# Designing a minibinder against a Spirochaetota inorganic diphosphatase

Target, inorganic diphosphatase from Spirochaetota: MTLTVFVEAEAGSRDKGLYDESTLARKGTRRALVPYPYPYGFVLGTPGGDDGECLDCFVITHRRLFAGREYRVEPIGILEMNENGEQDWKLLARLPDEEVPLANPGSAVDALRQDLSAFIHKIFTAYPDVRIEIGSILPATKAEAIVSSRMEAGDSAR

Starting minibinder: NSKGEKITKYLEKVLDANAAAFKSKKDIIENLGVPGSIAKKLRKMQDDIIDMNVLALMIIEEAQQ

Computed backbone of the complex, before any changes:
């Protein structure tokens, strides 16, 4: 499965671009308390939230991806996460031509989960009255099923 | 140090005030069912509070170094 991710925040940056997810018009910037550990953005064509929110995505890569750009990616997993009791799962993806060591789960998956959990908990300390619960990283097959469900919900363009 | 402690104490009061203001606006949006244009502006105000909190927390962290 190949998807397009619009990158909002670059790895190593504290700046997250704010974009209209339907028009891609830039609306501003949000500063994060710590730098993003991976490029972060949203999957085009996945409107499914109450406000038409697209599915959020971390791109697991050693390459420099730029905010405001679109990249072709493949799902490698999905991070379970709740915000105030509501699901707010984060897709994990790779660049098609870059090897990522999630095919053999174990210490690499655990380290990735810990890295993402530390980042997420840290940035939400600036958010009053928010409870964050981080679950497991689910495998690519589950991630693909979730993405397909979100794309089917936005079926107007076929 | 005493200067870092004074700055930290001051900014912690700012964070407390922001938390109270943030909670009140969330209640208005969720409980009163305000029109979408008003809800958008109230959410923008909440976003501005979050940005203030980030700056305050960064200053507190620096002051403790």
């Amino acid at each position: 499965m190949t998807l397009t991710v619009f990158v909002e925040a670059e790895a190593g940056s504290r700046d997250k671009g704010l974009y209209d997810e339907s028009t891609l018009a830039r609306k501003g910037t949000r500063r994060a308390l710590v730098p993003y550990p991976y490029p972060y953005g949203f999957v085009l064509g996945t409107p499914g939230g109450d406000d038409g929110e697209c599915l959020d995505c971390f791109v697991i890569t050693h390459r420099r991806l730029f905010a405001g750009r679109e990249y072709r990616v493949e799902p490698i997993g999905i991070l379970e996460m709740n915000e105030n009791g509501e699901q707010d799962w984060k897709l994990l993806a790779r660049l098609p031509d870059e090897e990522v060591p999630l095919a053999n789960p174990g210490s690499a998956v655990d380290a990735l989960r810990q890295d993402l959990s530390a980042f997420i908990h840290k940035i939400f300390t600036a958010y009053p009255d928010v409870r964050i619960e981080i679950g497991s990283i689910l495998p690519a097959t589950k991630a693909e099923a979730i993405v397909s469900s979100r794309m089917e919900a936005g079926d107007s363009a076929r | 140090n005493s200067k870092g402690e004074k700055i930290t104490k001051y900014l912690e009061k700012v964070l407390d005030a922001n938390a109270a203001a943030f909670k009140s606006k969330k209640d208005i949006i969720e409980n009163l069912g305000v029109p979408g244009s008003i809800a958008k502006k109230l959410r923008k105000m909440q976003d501005d509070i979050i940005d203030m909190n980030v700056l305050a927390l960064m200053i507190i962290e620096e002051a403790q170094q």

Every structure described here, and every gain, loss or lack of change in binding, was computed rather than measured.

## 1. Phe22 and Ile50

Relative to the starting binder, the mutant with phenylalanine 22 to tryptophan and isoleucine 50 to threonine was predicted to bind worse. Originally, Phe22 on binder helix 1 rested against target Pro128, and Ile50 on helix 2 against target Tyr127. The mutant could not be placed reliably, but a bulkier ring or a smaller, polar side chain could each have disturbed this hydrophobic fit. The starting binder remained the template, the best design so far on which each mutant was built.

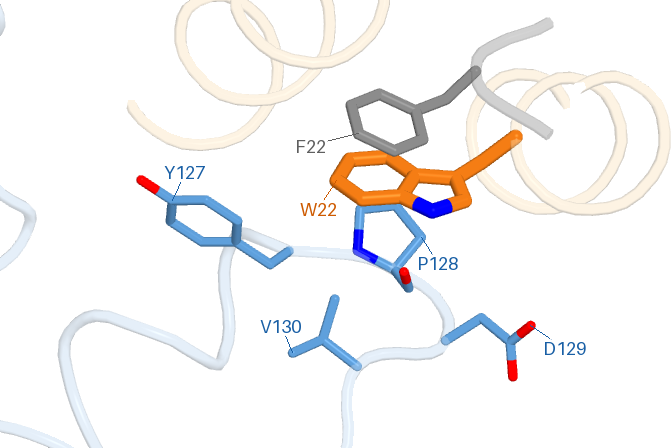
Phenylalanine 22 to tryptophan near target Tyr127, Pro128, Asp129 and Val130, with the old side chain gray, the new one orange and target residues blue. The close-ups each come from a single predicted structure, whose polar contacts are dashed; only those that persist from model to model count as bonds in the text.

## 2. Asp47, Ile50 and Val54

Swapped into the template, aspartate 47 to tyrosine, isoleucine 50 to valine and valine 54 to alanine severely impaired predicted binding. Binder Asp47 had formed a salt bridge with target Arg30, while Ile50 and Val54 had met target Tyr127 and Leu33, respectively. No dependable complex emerged. Trimming the hydrophobic side chains may have left gaps, although the tyrosine could also have contributed. The mutant was discarded.

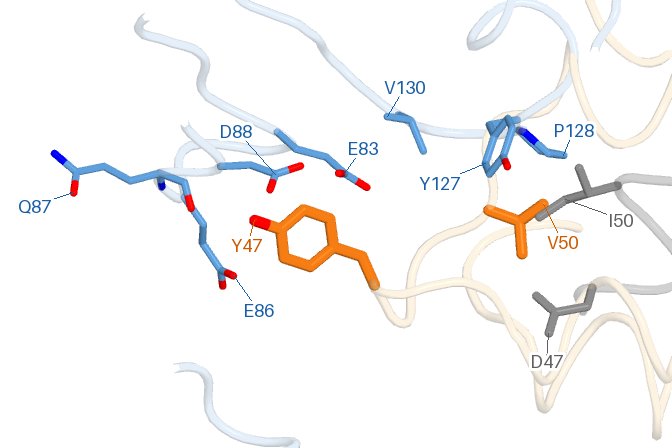
Aspartate 47 to tyrosine and isoleucine 50 to valine, overlaid on the template's pose, with target residues including Glu86, Asp88 and Tyr127.

## 3. Phe22 and Asp47

The computed effect of phenylalanine 22 to glutamine with aspartate 47 to threonine was much weaker binding. These replacements removed both the ring lying against target Pro128 and the charge paired with target Arg30. The mutant's position on the target was uncertain, so neither loss could be singled out. The template stayed unchanged.

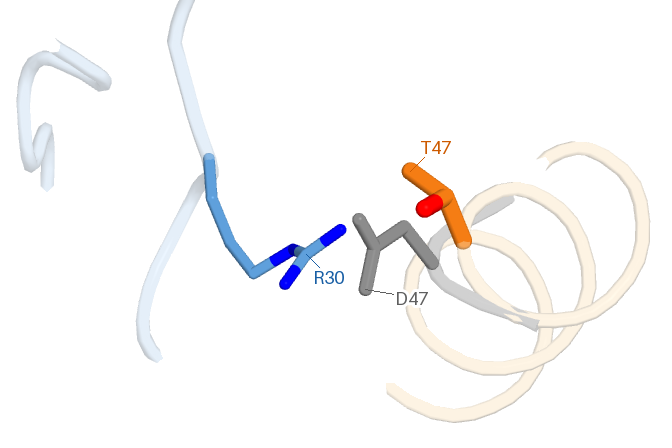
Aspartate 47 to threonine beside target Arg30.

## 4. Phe22 and Asp47

The model suggested that phenylalanine 22 to tyrosine with aspartate 47 to glutamate left affinity higher than before. Tyr22 still offered an aromatic ring to target Pro128, a common favorable pairing, and Glu47 kept the packing and salt bridge with target Arg30. Binder Lys26 also gained a salt bridge to target Asp129, perhaps through a small shift in how the binder sat. Both replacements entered the template.

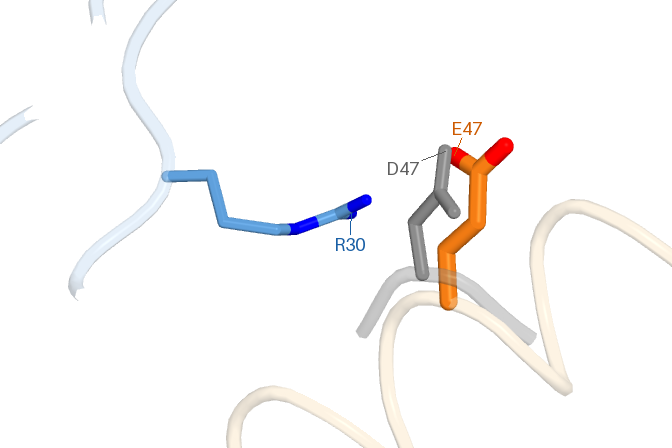
Aspartate 47 to glutamate beside target Arg30.

## 5. Ala19 and Tyr22

Compared with the new template, alanine 19 to tyrosine with tyrosine 22 to isoleucine was expected to bind far worse. Binder Ala19 had only grazed target Pro128, while Tyr22 lay against it. With no trustworthy pose, crowding at position 19 and loss of the flat ring at 22 were only possible explanations. Neither replacement was kept.

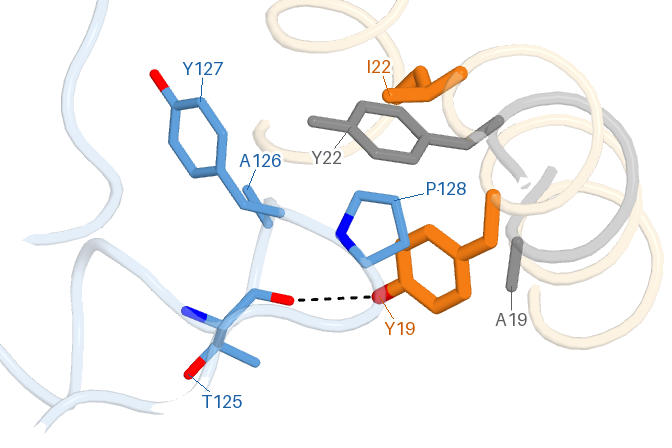
Alanine 19 to tyrosine and tyrosine 22 to isoleucine near target Thr125 through Pro128.

## 6. Glu47 and Ile50

Introducing glutamate 47 to alanine and isoleucine 50 to alanine sharply reduced modelled binding. Alanine's methyl group can offer neither a polar partner for target Arg30 nor isoleucine's broad surface for target Tyr127. Those losses probably mattered, though the mutant could not be positioned well enough to inspect them. The template was retained.

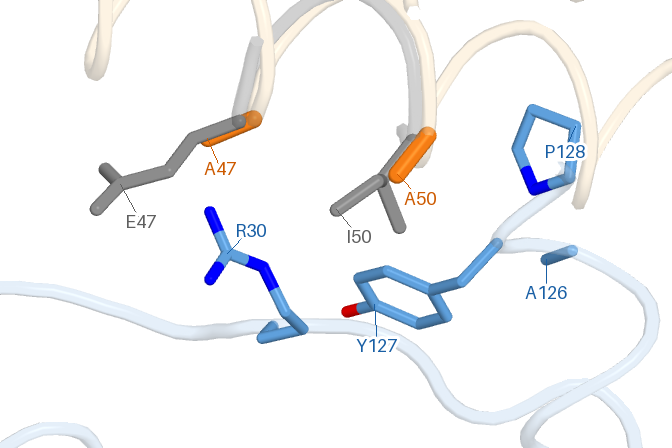
Isoleucine 50 and glutamate 47, each changed to alanine, near target Arg30 and Tyr127.

## 7. Leu42 and Gln64

The predicted effect of leucine 42 to alanine with glutamine 64 to lysine was weaker binding. Neither helix 2 position touched the target consistently, before or after, yet the salt bridge from binder Lys26 to target Asp129 disappeared. An indirect effect on the binder's shape or charge was possible. The mutant was set aside.

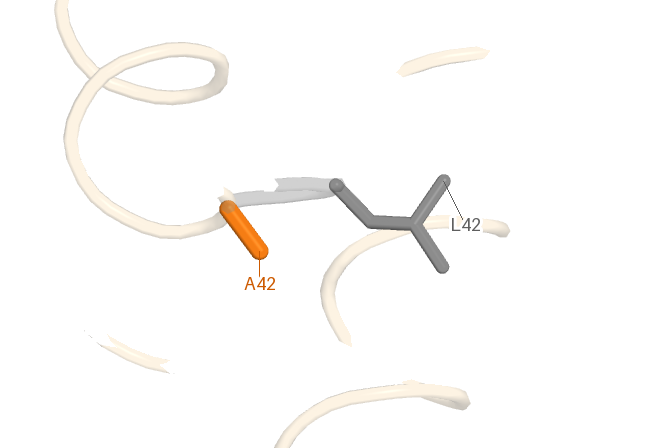
Leucine 42 to alanine, with no target residue close enough to draw.

## 8. Tyr10 and Lys25

According to the model, tyrosine 10 to glutamate with lysine 25 to alanine raised affinity. Both positions lay on helix 1 and lacked a lasting target contact in either design. The pair made the binder more negative, but the contacts did not explain the gain. Both replacements were carried forward.

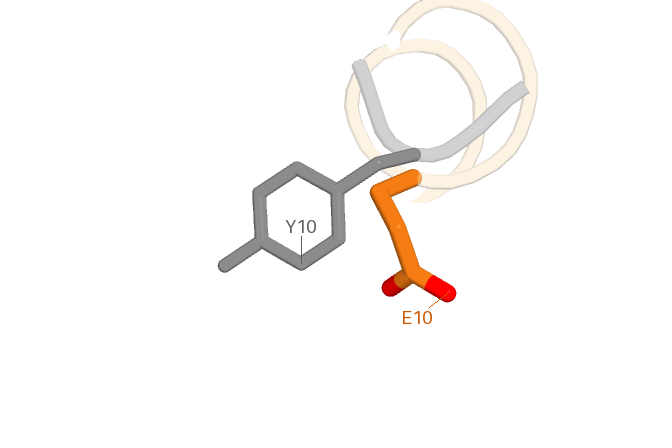
Tyrosine 10 to glutamate, with no target residue within drawing range.

## 9. Tyr22 and Ile50

Relative to the template, tyrosine 22 to histidine with isoleucine 50 to leucine was predicted to bind much worse. His22 still met target Pro128, and Leu50 reached that proline as well as target Tyr127, but binder Lys26 lost its bridge to target Asp129. The smaller ring or leucine's different branching may have altered the fit despite the preserved packing. The template stood.

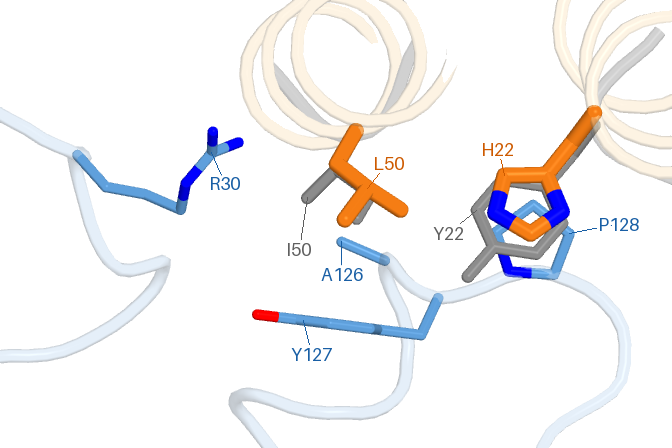
Isoleucine 50 to leucine and tyrosine 22 to histidine near target Arg30, Tyr127 and Pro128.

## 10. Ser2, Glu12 and Ala56

Placed in the template, serine 2 to proline, glutamate 12 to glutamine and alanine 56 to valine boosted predicted binding. None of these residues, old or new, engaged the target steadily, so contacts offered no explanation. Proline can suit the start of a helix and valine can fill internal space, but such benefits were conjecture here. All three joined the template.

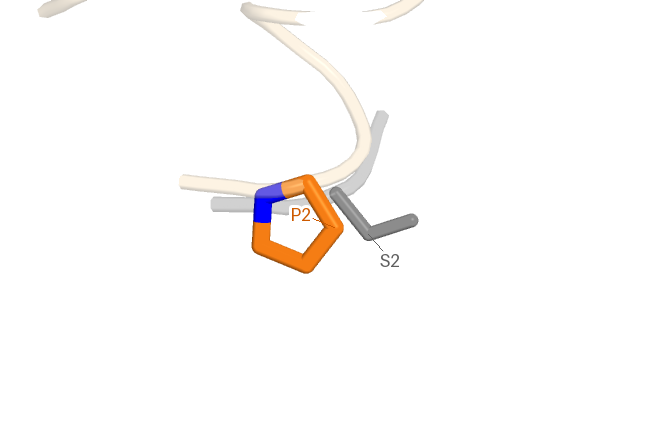
Serine 2 to proline, with no target residue near enough to show.

## 11. Ile50 and Leu57

The expected effect of isoleucine 50 to phenylalanine with leucine 57 to phenylalanine was far weaker binding. Phe50 spread beyond target Tyr127 to Arg30 and Ala126, while Phe57 kept leucine's contacts with target Leu33, Thr125 and Ala126. Binder Tyr22 also reached target Tyr127. The broader contact did not account for the decline, unless it reflected crowding by the rigid rings. Both replacements were dropped.

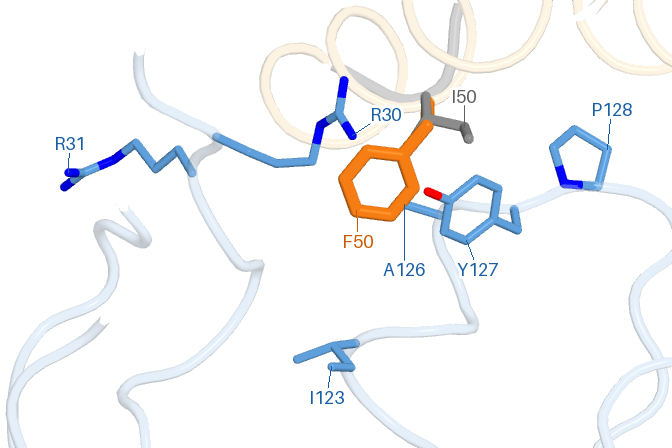
Isoleucine 50 to phenylalanine among target residues including Arg30, Ala126 and Tyr127.

## 12. Lys3 and Asp16

The model suggested that lysine 3 to methionine with aspartate 16 to glutamate left affinity about where it was. Neither helix 1 position had a stable partner on the target before or after, consistent with a neutral result. The template kept Lys3 and Asp16.

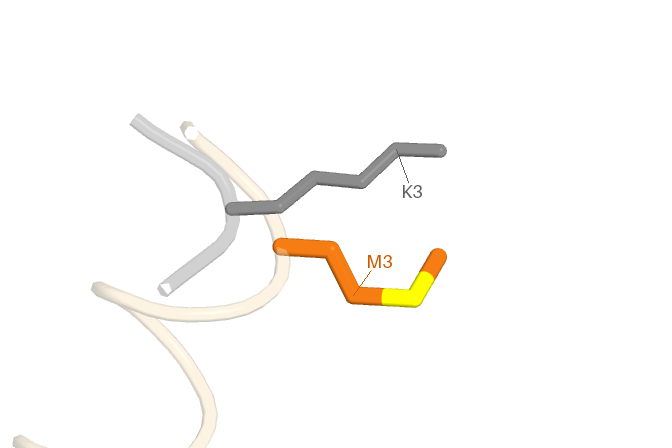
Lysine 3 to methionine, with no target residue close enough to appear.

## 13. Ala19 and Ile50

Against the template, alanine 19 to leucine with isoleucine 50 to phenylalanine was computed to bind far worse. Where alanine had brushed target Pro128, Leu19 pressed against both Pro128 and Asp129, and binder Lys23 also met that aspartate. Phe50 again added target Arg30 and Ala126 to its Tyr127 contact. Its presence in another large decline cast suspicion on bulk at position 50, though it was never tested alone. The template did not change.

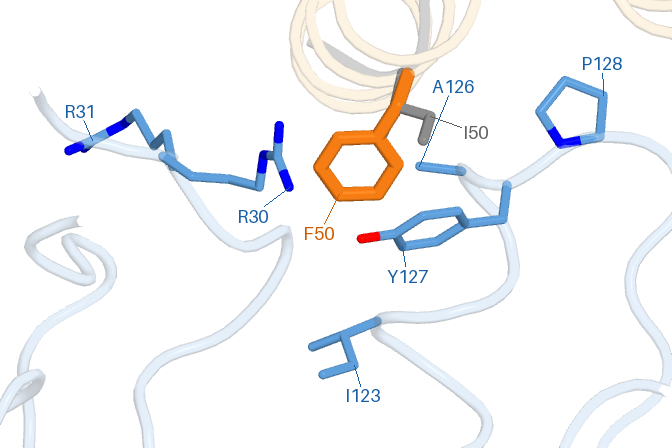
Isoleucine 50 to phenylalanine near target Arg30, Arg31, Ile123 and Ala126 through Pro128.

## 14. Lys26 and Glu47

Swapping in lysine 26 to histidine and glutamate 47 to glutamine did not appreciably alter predicted binding. His26 gave up the salt bridge to target Asp129. Gln47 lost the one to target Arg30 but still lay against that arginine and hydrogen-bonded to it. Neither charge pair therefore seemed essential, and a neutral polar partner appeared adequate for the arginine. The mutant was not adopted.

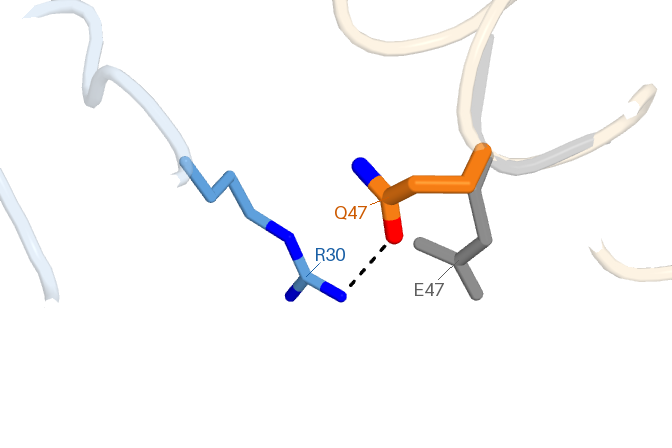
Glutamate 47 to glutamine beside target Arg30.

## 15. Glu47 and Asp51

The modelled effect of glutamate 47 to serine with aspartate 51 to asparagine was stronger binding. Both acids had formed salt bridges with target Arg30. Now Ser47 hydrogen-bonded to that arginine, while Asn51 hydrogen-bonded to the backbone of target Thr29 and Arg31 and rested against Arg31. Binder Ile50 gained packing with target Arg30, and binder Val54 with target Arg31.

Unlike charged aspartate, asparagine can donate hydrogen bonds as well as accept them. Together with the smaller serine, it may have let helix 2 settle closer to this target strand. Both replacements passed into the template.

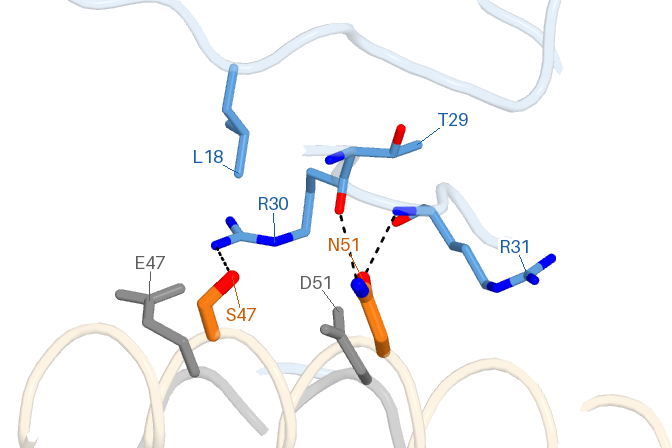
Aspartate 51 to asparagine and glutamate 47 to serine near target Leu18, Thr29, Arg30 and Arg31.

## 16. Asn53 and Val54

The model indicated that asparagine 53 to phenylalanine with valine 54 to threonine left affinity much lower. Binder Asn53 had touched target Ala126 and hydrogen-bonded to its backbone, a bond that a phenyl ring cannot make. Threonine introduced a hydroxyl where Val54 had nestled against target Arg31 and Leu33. Either could have hurt, and no reliable pose was obtained. The mutant was discarded.

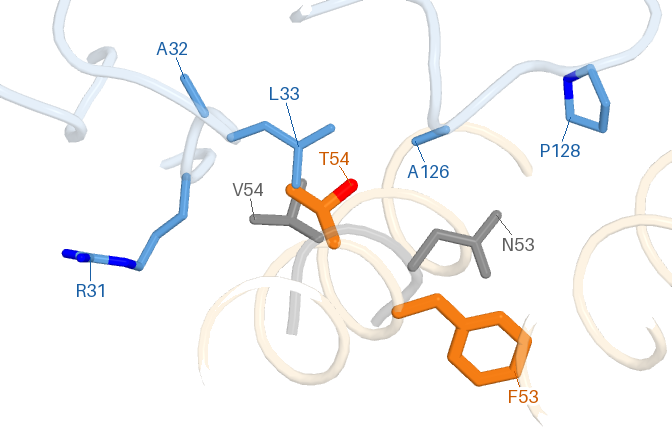
Valine 54 to threonine and asparagine 53 to phenylalanine near target Arg31, Leu33 and Ala126.

## 17. Lys26, Asn51 and Asn53

Relative to the template, the combination of lysine 26 to asparagine, asparagine 51 to tyrosine and asparagine 53 to isoleucine was predicted to bind far worse. It removed the charge facing target Asp129 and the amides bonded to the target backbone, and its placement was unresolved. Since mutant 14 had tolerated losing Lys26, the changes at 51 and 53 seemed the likelier cause. None was kept.

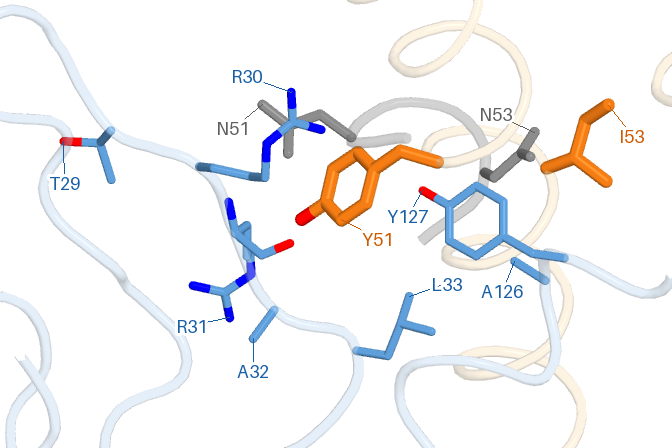
Asparagine 51 to tyrosine and asparagine 53 to isoleucine near target Thr29 through Leu33, Ala126 and Tyr127.

## 18. Tyr22 and Ser47

Introduced into the template, tyrosine 22 to glutamine and serine 47 to threonine impaired computed binding. Gln22 still touched target Pro128, and Thr47 kept the hydrogen bond to target Arg30 while adding contact with target Leu18. Contacts alone did not explain the loss. Glutamine may have covered the proline less well than a ring, or threonine's branching may have fitted poorly, as was also possible in mutant 3. The template was retained.

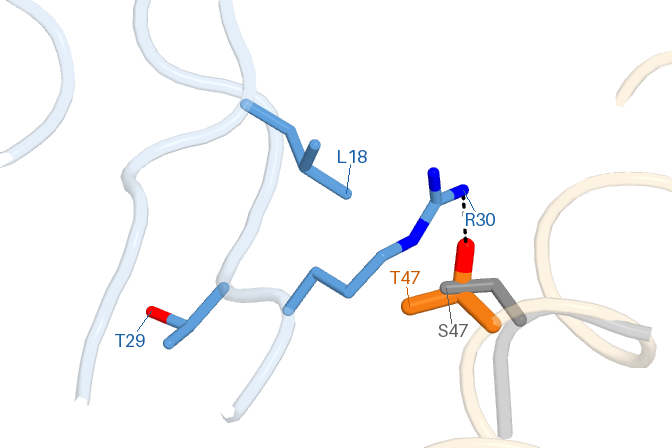
Serine 47 to threonine near target Leu18, Thr29 and Arg30.

## What this target wanted from a binder

The best design was mutant 15: NPKGEKITKELQKVLDANAAAYKSAKDIIENLGVPGSIAKKLRKMQSDIINMNVLVLMIIEEAQQ

It carried Pro2, Glu10, Gln12, Tyr22, Ala25, Ser47, Asn51 and Val56 as replacements. Its interface was modelled with confidence, and it was predicted to bind far better than the starting binder.

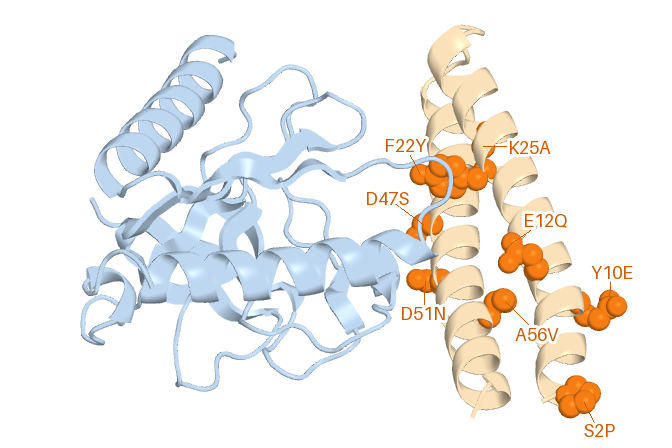
The final complex, with the target pale blue, the binder pale orange and side chains that differ from the start as orange spheres.

On binder helix 2, the predictions favored aliphatic side chains: Ile50 against target Arg30 and Tyr127, Val54 against target Arg31 and Leu33, Leu55 against target Arg31, and Leu57 against target Leu33 and Ala126. Beside these they favored neutral hydrogen-bonding groups, with Ser47 serving target Arg30, Asn51 the target backbone at Thr29 and Arg31, and Asn53 the target backbone at Ala126.

On helix 1, they favored a ring of tyrosine's size at position 22, over target Pro128. Salt bridges linked binder Lys26 to target Asp129 and binder Glu61 to target Lys122, although Lys26 seemed dispensable, and Glu61, like Leu55, was never varied. Positions outside the interface also shifted predicted binding in both directions.

The predictions argued against replacing binder Ile50, enlarging Ala19, giving up the six-membered ring at 22, making Val54 smaller or polar, and trading Asn51 or Asn53 for bulky hydrophobic residues. Because every mutant combined replacements, these preferences remained inferences. Overall, the predictions favored snug packing and hydrogen bonds to the target backbone over larger side chains or more salt bridges.